Engineer: What is the target, and where does the binder sit?

Analyst: It is an ArnR1-like winged helix-turn-helix domain-containing protein from the TACK group of archaea, possibly just one domain of it. The site is largely helical, with aromatic and aliphatic side chains alongside charged ones.

Engineer: Here is the target sequence: MVDAMERRTRYDIYSDILETILRKGVSGITRISYGANLPVDRAKRAVAFLAERCLVKEEEYGGTRGYRLTARGGEFLQALKTVKKYLDSGLEE

And here is the starting design, an 89-residue minibinder: SEERRRFREAVAALIVIFALLAGGSASRERREAFLRAFEEAAEEGSLSITLEFRRRKGKRTATLTVEIESKESLKEALERIFDLLERSQ

A model of the two together, with the target as the first chain:
């Protein structure tokens, strides 16, 4: 396992965010923060980055603001998972 | 070999990530063109990839040239892509 003092990579962080949103269908910042294990301010910045690129879309659901994965966001998540799988697999050799 | 196949798939996925982060509505066709060029170049066992970013205003471009030949250089390339695109707001 990597050193506990080191941060997750960006691709891990974005993947965790998108997985959290996918599991719930629509997720607000607080839920994303908890699900991706990020401080709220970091979760806000990461989600803003994704929304600006149309990988997630802000929606209101029951009077609450949340984010949903777009089709582009699904494709992005799949690509992230492919890269992660490769980068994590070298230990078997 | 299977390791080479896995590597090619990972590089293709990196290209998709870049296209989705940098490209707009044309990213699908650009992605396919990149993948085609990648297959032609991959026979050599390592790749030099130039990633071009054009700002929304069209007045500046940022170009990132990466050589991807290992897991470590692929990881570095991915981190540099996020650094570039996160700063370009």
């Amino acid at each position: 396992m990597v050193d506990a003092m080191e941060r997750r990579t960006r691709y891990d962080i974005y993947s965790d965010i998108l997985e959290t949103i996918l599991r719930k269908g629509v997720s607000g910042i607080t839920r994303i923060s908890y699900g991706a294990n990020l401080p709220v301010d970091r979760a806000k910045r990461a989600v803003a980055f994704l929304a600006e690129r149309c990988l997630v879309k802000e929606e209101e659901y029951g009077g609450t603001r949340g984010y949903r994965l777009t089709a582009r966001g699904g494709e992005f998540l799949q690509a992230l998972k492919t890269v992660k799988k490769y980068l994590d697999s070298g230990l078997e050799e | 070999s299977e390791e080479r196949r896995r590597f090619r798939e990972a590089v293709a996925a990196l290209i998709v990530i870049f296209a989705l982060l940098a490209g707009g509505s044309a990213s699908r066709e650009r992605r396919e063109a990149f993948l085609r060029a990648f297959e032609e170049a991959a026979e050599e066992g390592s790749l030099s990839i130039t990633l071009e970013f054009r700002r929304r205003k069209g007045k500046r471009t940022a170009t990132l040239t990466v050589e991807i030949e290992s897991k470590e250089s692929l990881k570095e390339a991915l981190e540099r892509i996020f650094d570039l695109l996160e700063r370009s707001q």

How are changes to the binder assessed?

Analyst: The structures, and every verdict on whether binding rises, falls or holds, are computed rather than measured. Each variant is built on the best design so far and compared with it.

Engineer: What happens with p.Glu9His, p.Ser27Asp and p.Phe82Ser?

Analyst: That variant is predicted to bind more weakly. Binder Phe82, in helix 3, lies against target Arg10, Tyr11, Tyr14, Phe49 and Phe76. Serine makes backbone hydrogen bonds to Arg10 and Tyr11 but packs only against Tyr11. Positions 9 and 27 hardly engage the target, so a polar group in this aromatic patch is the likeliest cause.

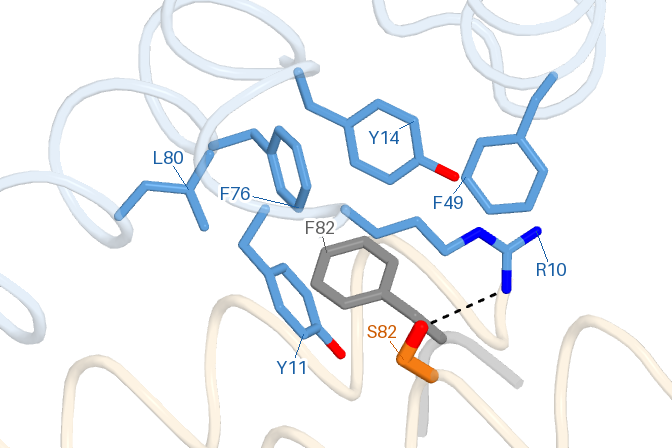
The p.Phe82Ser change near target Arg10, Tyr11, Tyr14, Phe49 and Phe76, with the old side chain gray, the new one orange and target residues blue. In every panel, a dashed line is a polar contact in that particular model; the text goes by what most predictions agree on, which may be fewer bonds.

Engineer: And p.Arg55Tyr with p.Ser70Asn?

Analyst: Predicted binding is improved, and this becomes the best design so far. Binder Arg55, in strand 1, has no lasting target contact, and tyrosine only grazes target Arg53. Loop position 70 stays out of contact. Removing a positive charge near Arg53 might help, but the contacts don't explain the gain.

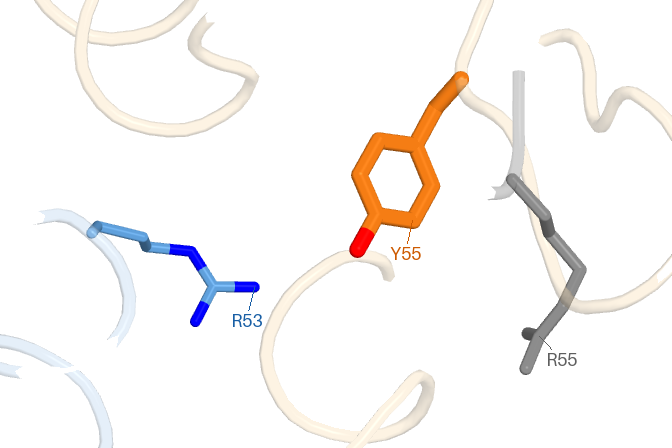
The p.Arg55Tyr change beside target Arg53, with the old binder laid onto the new pose.

Engineer: What about p.Glu9Asn and p.Leu20Gln?

Analyst: Predicted binding is unchanged, so neither is kept. Binder Leu20, in helix 1, rests on target Arg72, Glu75 and Phe76. Glutamine still rests on Arg72 and Phe76 and adds hydrogen bonds to Arg72 and Glu75, which suggests that this partly charged spot accepts a neutral polar group. Position 9 still just brushes target Thr82.

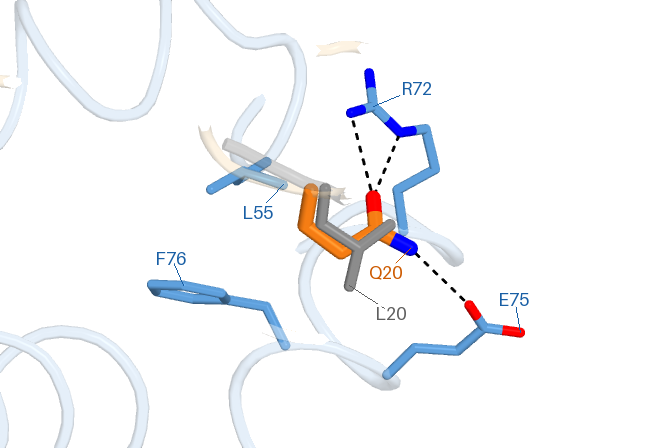
The p.Leu20Gln change among target Leu55, Arg72, Glu75 and Phe76.

Engineer: How do p.Val16Thr and p.Leu85Phe fare?

Analyst: The pair is predicted to be harmless, but brings no gain and is dropped. Threonine, similar to valine in size, keeps the contact with target Ala79. Binder Phe85 adds packing on target Arg53 to that on Phe49, while binder Leu21 loses its hold on Arg53, so one contact may simply replace another.

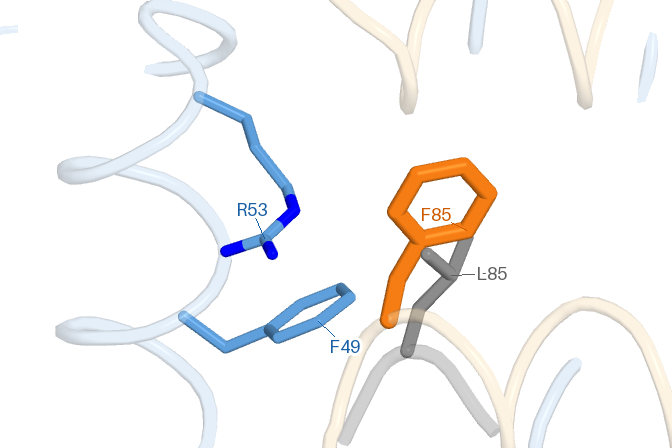
The p.Leu85Phe change beside target Phe49 and Arg53.

Engineer: What do p.Ala10Met and p.Phe82Glu do?

Analyst: The predicted effect is negative. Binder Glu82 forms a salt bridge with target Arg10 but gives up the ring's contacts with Tyr11, Tyr14 and Phe76, probably a poor trade in such aromatic surroundings. Methionine may contribute too: it still meets target Tyr86, but binder Lys71 loses its grip on that residue.

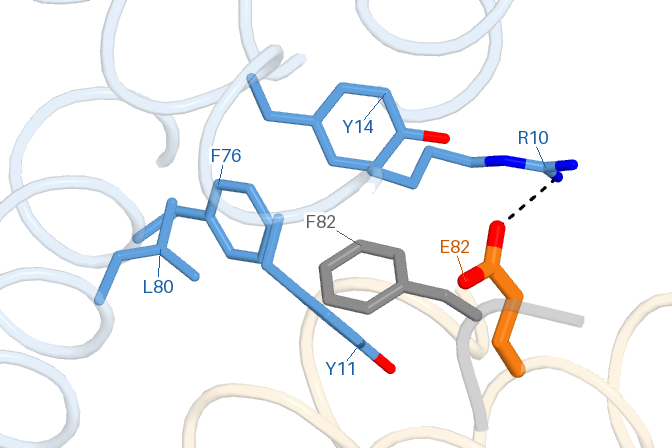
The p.Phe82Glu change near target Arg10, Tyr11, Tyr14 and Phe76.

Engineer: Take p.Glu3Tyr with p.Ile17Lys.

Analyst: That variant is predicted to bind far more weakly, with no reliable placement on the target. Binder Ile17 normally sits against target Phe76, Ala79 and Leu80, where a lysine's charge would probably be buried without a partner. Replacing binder Glu3 also removes the group that hydrogen-bonds to target Tyr86, so the cost may be shared.

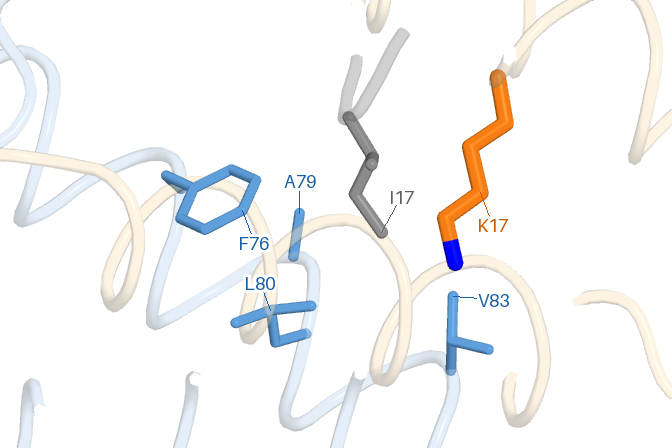
The p.Ile17Lys change near target Phe76, Ala79, Leu80 and Val83, with the variant laid onto the earlier pose.

Engineer: And p.Leu21Glu with p.Leu78Glu?

Analyst: Predicted binding is sharply reduced, and no dependable complex emerges. In the best design so far, binder Leu21 nestles against target Phe49, Arg53 and Phe76, while binder Leu78 covers target Tyr11. Carboxylates shed water reluctantly and probably suit these aromatic surfaces badly, even with Arg53 nearby.

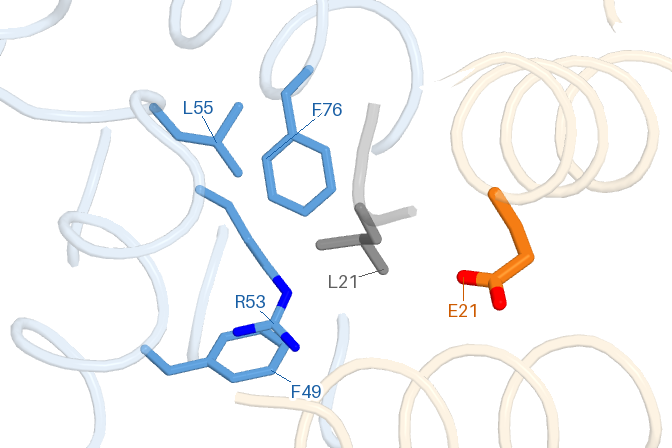
The p.Leu21Glu change near target Phe49, Arg53, Leu55 and Phe76, with the variant laid onto the earlier pose.

Engineer: What of p.Glu9Gln, p.Leu20Glu and p.Leu21Glu?

Analyst: The predicted effect is strongly negative, and the binder's position is again uncertain. The adjacent leucines both contact target Phe76, so two acids would strip away its nonpolar cover, and binder Glu20 might also repel target Glu75. Glutamine's earlier tolerance at position 20 hints that charge, or losing Leu21, is the problem.

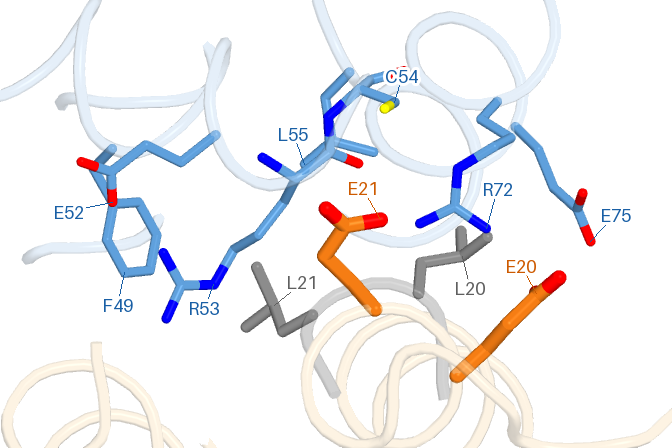
The p.Leu20Glu and p.Leu21Glu changes near target Phe49, Arg53, Arg72 and Glu75, with the variant laid onto the earlier pose.

Engineer: How about p.Arg6Val and p.Glu86Leu?

Analyst: Predicted binding is about the same, and they aren't carried forward. Binder Glu86 makes a salt bridge to target Arg10 and a hydrogen bond to Tyr14. Leucine loses both but packs against Tyr14 and Phe49, while binder Val6 keeps target Tyr86 and reaches Leu91. Nonpolar contact seems to offset the lost polar bonds.

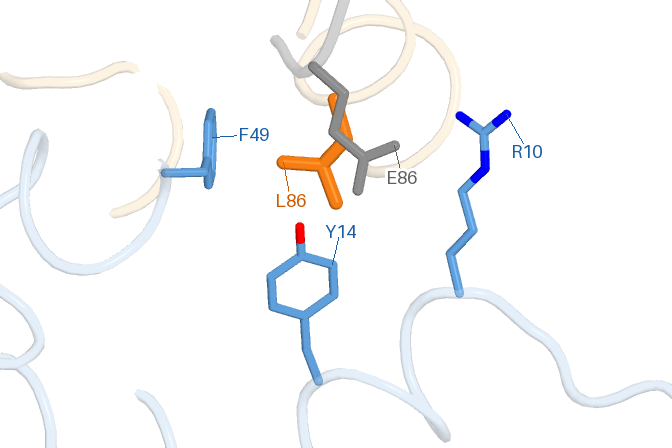
The p.Glu86Leu change beside target Arg10, Tyr14 and Phe49.

Engineer: What comes of p.Ala10Gly, p.Leu78Val and p.Phe82Gln?

Analyst: Together they are predicted to be very harmful. Binder Gly10 only skims target Tyr86, where alanine sits snugly, and glycine can loosen a helix. Val78 still meets target Tyr11, but Gln82 loses target Tyr14 and Phe76. Thinner nonpolar packing on both helices is a plausible cause.

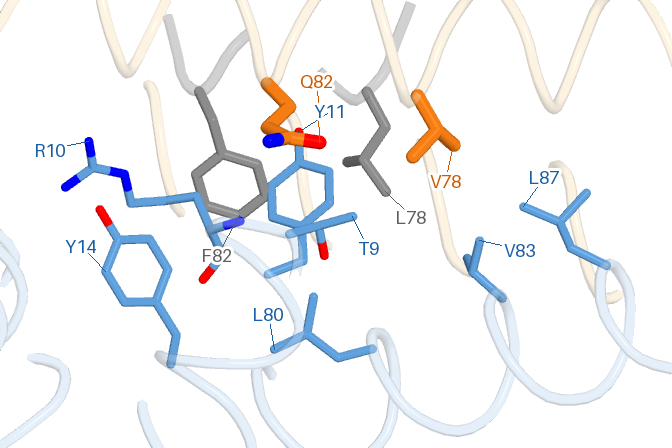
The p.Phe82Gln and p.Leu78Val changes near target Thr9, Arg10, Tyr11, Tyr14 and Leu87.

Engineer: And p.Phe82Ala with p.Gln89Gly?

Analyst: Predicted binding is essentially unchanged, so the best design so far stays. Binder Ala82 keeps target Arg10 and Tyr11, adding a backbone hydrogen bond to Tyr11, but loses Tyr14 and Phe76. Binder Gln89 has only faint contacts to give up. The ring therefore looks dispensable, and the earlier losses at position 82 may reflect polarity more than size.

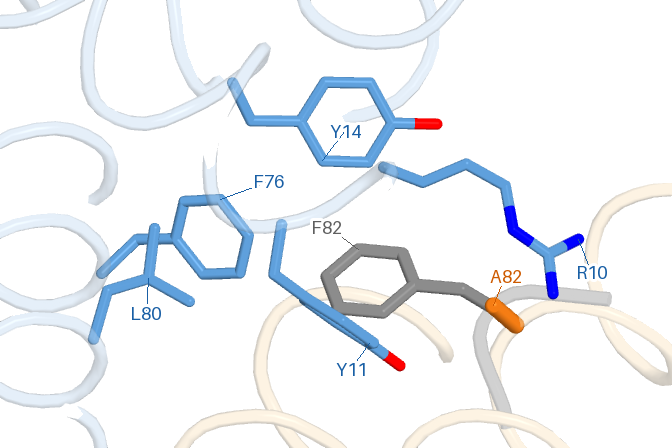
The p.Phe82Ala change near target Arg10, Tyr11, Tyr14 and Phe76.

Engineer: What about p.Arg6Ala, p.Ala13Gly and p.Phe82Ile?

Analyst: This variant is predicted to bind more tightly, and all three enter the best design so far. Binder Ala6 keeps target Tyr86, Gly13 only grazes target Ala79 and Val83, and Ile82 lightly touches target Arg10, Tyr11 and Tyr14. Meanwhile binder Glu2 and Glu3 gain target Leu91, and Gly24 gains a backbone hydrogen bond to target Arg72. Smaller side chains may let helix 1 settle better, though no single change can be credited.

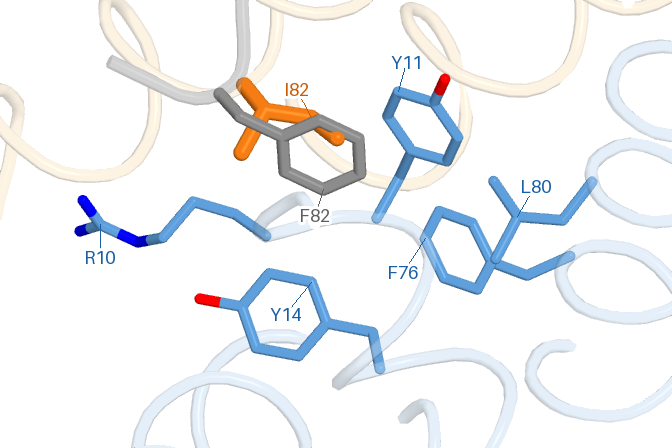
The p.Phe82Ile change near target Arg10, Tyr11, Tyr14 and Phe76.

Engineer: How do p.Phe7Val, p.Ala10Ser and p.Lys71Val fare?

Analyst: Predicted binding is greatly reduced, with no trustworthy docked structure. All three original side chains press on target Tyr86. Binder Lys71, in helix 3, also hydrogen-bonds to Ser89 and the Tyr86 backbone, at the end of a target helix. Valine can't make those bonds, and the combination probably dismantles the cradle around Tyr86.

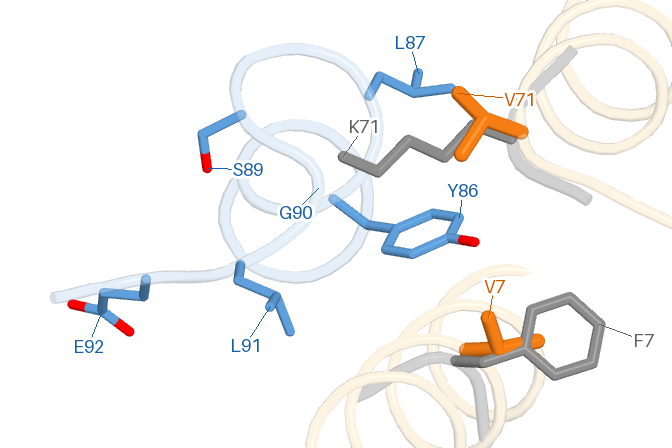
The p.Lys71Val and p.Phe7Val changes near target Tyr86, Leu87 and Ser89, with the variant laid onto the earlier pose.

Engineer: And p.Arg31Gln, p.Lys75Ser and p.Leu85Met?

Analyst: They are predicted to be harmless, though with no advantage, and aren't kept. Binder Ser75 swaps lysine's packing on target Tyr11 for a hydrogen bond and still touches Leu87. Met85 picks up target Phe49, and position 31 has no stable contact either way. These positions appear accommodating.

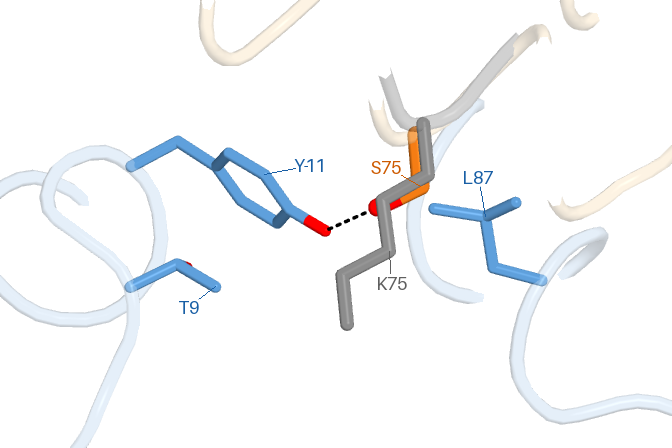
The p.Lys75Ser change beside target Thr9, Tyr11 and Leu87.

Engineer: What do p.Gly58Asp, p.Glu69Ser and p.Asp83Glu do?

Analyst: The predicted effect is negative. None of the original residues holds the target steadily, and Ser69 merely brushes target Glu93. Elsewhere, binder Glu3 loses its hydrogen bond to target Tyr86, and binder Lys57 its salt bridge to target Glu52. The cause may be indirect, as the local contacts don't account for it.

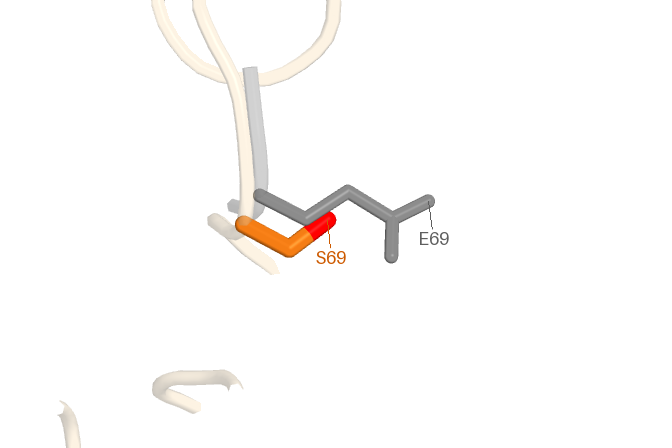
The p.Glu69Ser change, with no target residue close enough to be drawn.

Engineer: Take p.Val16Ile, p.Gly23Ala and p.Leu74Arg.

Analyst: That variant is predicted to bind much more weakly, and its placement is unreliable. Binder Leu74 lies on target Tyr86 and Leu87, a nonpolar surface that probably resists arginine's bulk and charge. Isoleucine might also crowd target Ala79, and alanine might strain the binder loop near target Arg72.

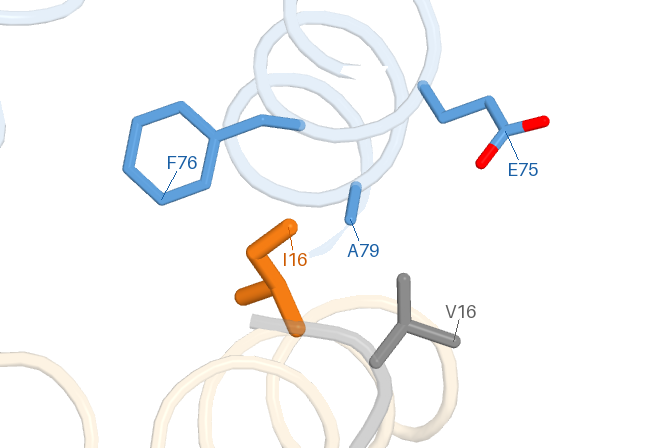
The p.Val16Ile change near target Glu75, Phe76 and Ala79, with the variant laid onto the earlier pose.

Engineer: What about p.Leu21Phe, p.Lys71Ala and p.Glu86Asp?

Analyst: Predicted binding is reduced by a wide margin. Binder Ala71 still touches target Tyr86 but loses lysine's hydrogen bonds, and binder Glu2 and Glu3 let go of target Leu91. Phe21 adds target Leu55 but loses the backbone bond to Arg53. The shorter Asp86 keeps the salt bridge to target Arg10 yet misses Tyr14 and Phe49. Any of these could contribute.

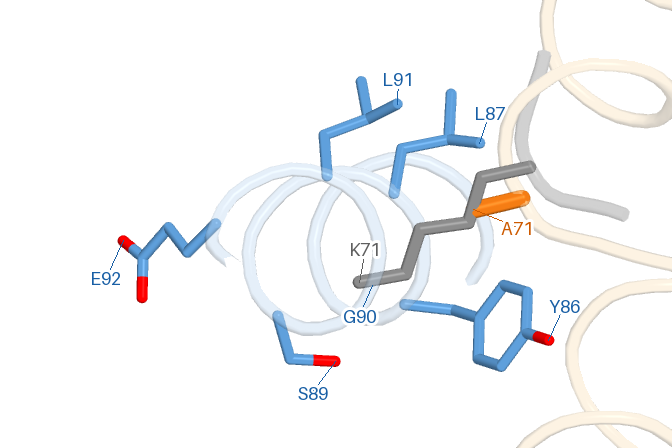
The p.Lys71Ala change near target Tyr86, Leu87, Ser89, Gly90 and Leu91.

Engineer: And p.Val16Arg with p.Asp83Glu?

Analyst: The pair is predicted to be harmful. Binder Arg16 still meets target Ala79, but binder Leu21 stops packing on target Arg53, perhaps because the larger side chain shifts helix 1. Position 83 remains out of contact, although p.Asp83Glu appears in an earlier weakened variant and can't be cleared.

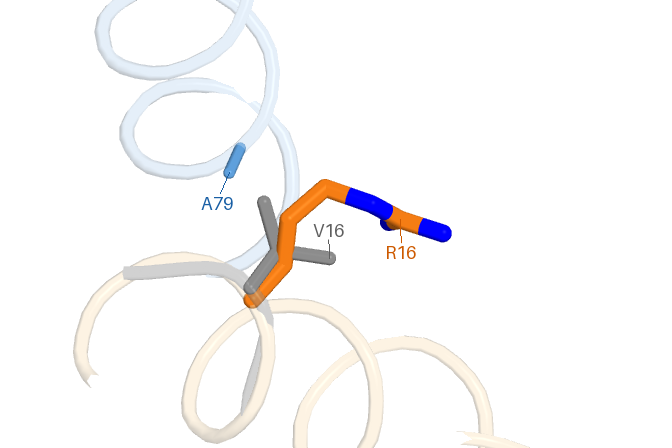
The p.Val16Arg change beside target Ala79.

Engineer: How do p.Ala6Gly, p.Lys71Leu and p.Leu85His fare?

Analyst: The predicted effect is strongly negative. Binder Leu71 touches target Tyr86 and Gly90 without hydrogen bonding, Gly6 scarcely reaches Tyr86, and binder Glu2 and Glu3 again release target Leu91. His85 keeps the backbone bond to target Arg53 and adds Phe49. Every variant lacking Lys71 fares far worse, which implicates its polar tip, though it never changes alone.

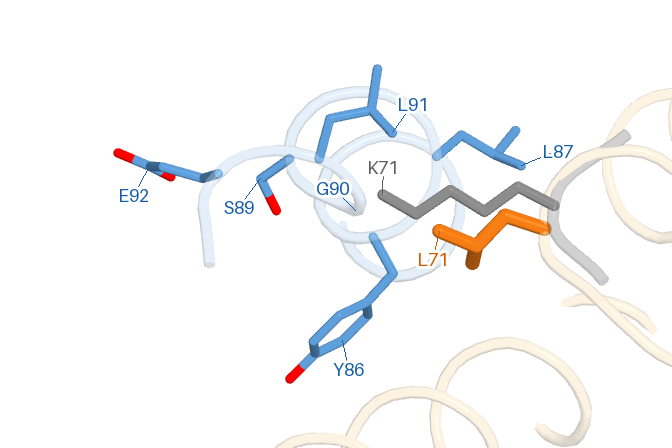
The p.Lys71Leu change near target Tyr86, Leu87, Ser89, Gly90 and Leu91.

Engineer: Which design is best overall?

Analyst: The one carrying p.Arg6Ala, p.Ala13Gly, p.Arg55Tyr, p.Ser70Asn and p.Phe82Ile. It is predicted to bind far more tightly than the start, with a confidently modelled interface.

Its sequence is: SEERRAFREAVAGLIVIFALLAGGSASRERREAFLRAFEEAAEEGSLSITLEFRYRKGKRTATLTVEIENKESLKEALERIIDLLERSQ

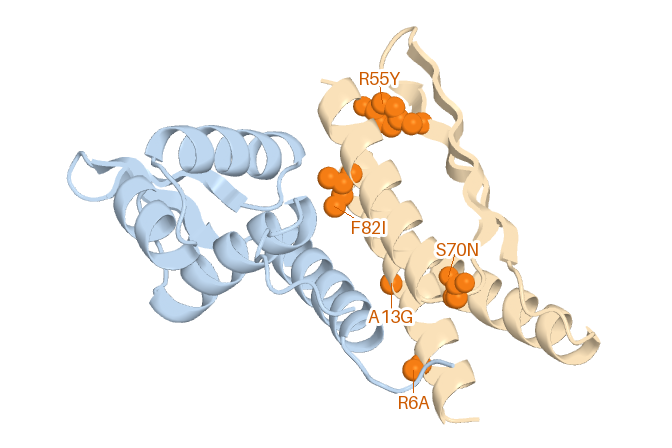
The whole final complex, with the target pale blue, the binder pale orange and side chains that differ from the start as orange spheres.

Engineer: So what does this target want from a binder?

Analyst: The predictions favor nonpolar faces on helices 1 and 3, though combined changes make each position's role an inference. Binder Ile17 and Leu21 cover the region around target Phe76, and Leu78 covers target Tyr11. Binder Phe7, Ala10 and Leu74 surround target Tyr86, with Lys71 hydrogen-bonding to the end of that target helix.

Small side chains suit binder positions 6 and 13, one of valine's size suits 16, and a nonpolar one, not necessarily aromatic, suits 82. Binder positions 20, 75, 85 and 86 allow some exchange between packing and polar bonds.

The predictions disfavor charges at binder positions 17, 21, 74 and 78, polar side chains at 82, extra bulk at 16, and any loss of Lys71 or the packing around target Tyr86.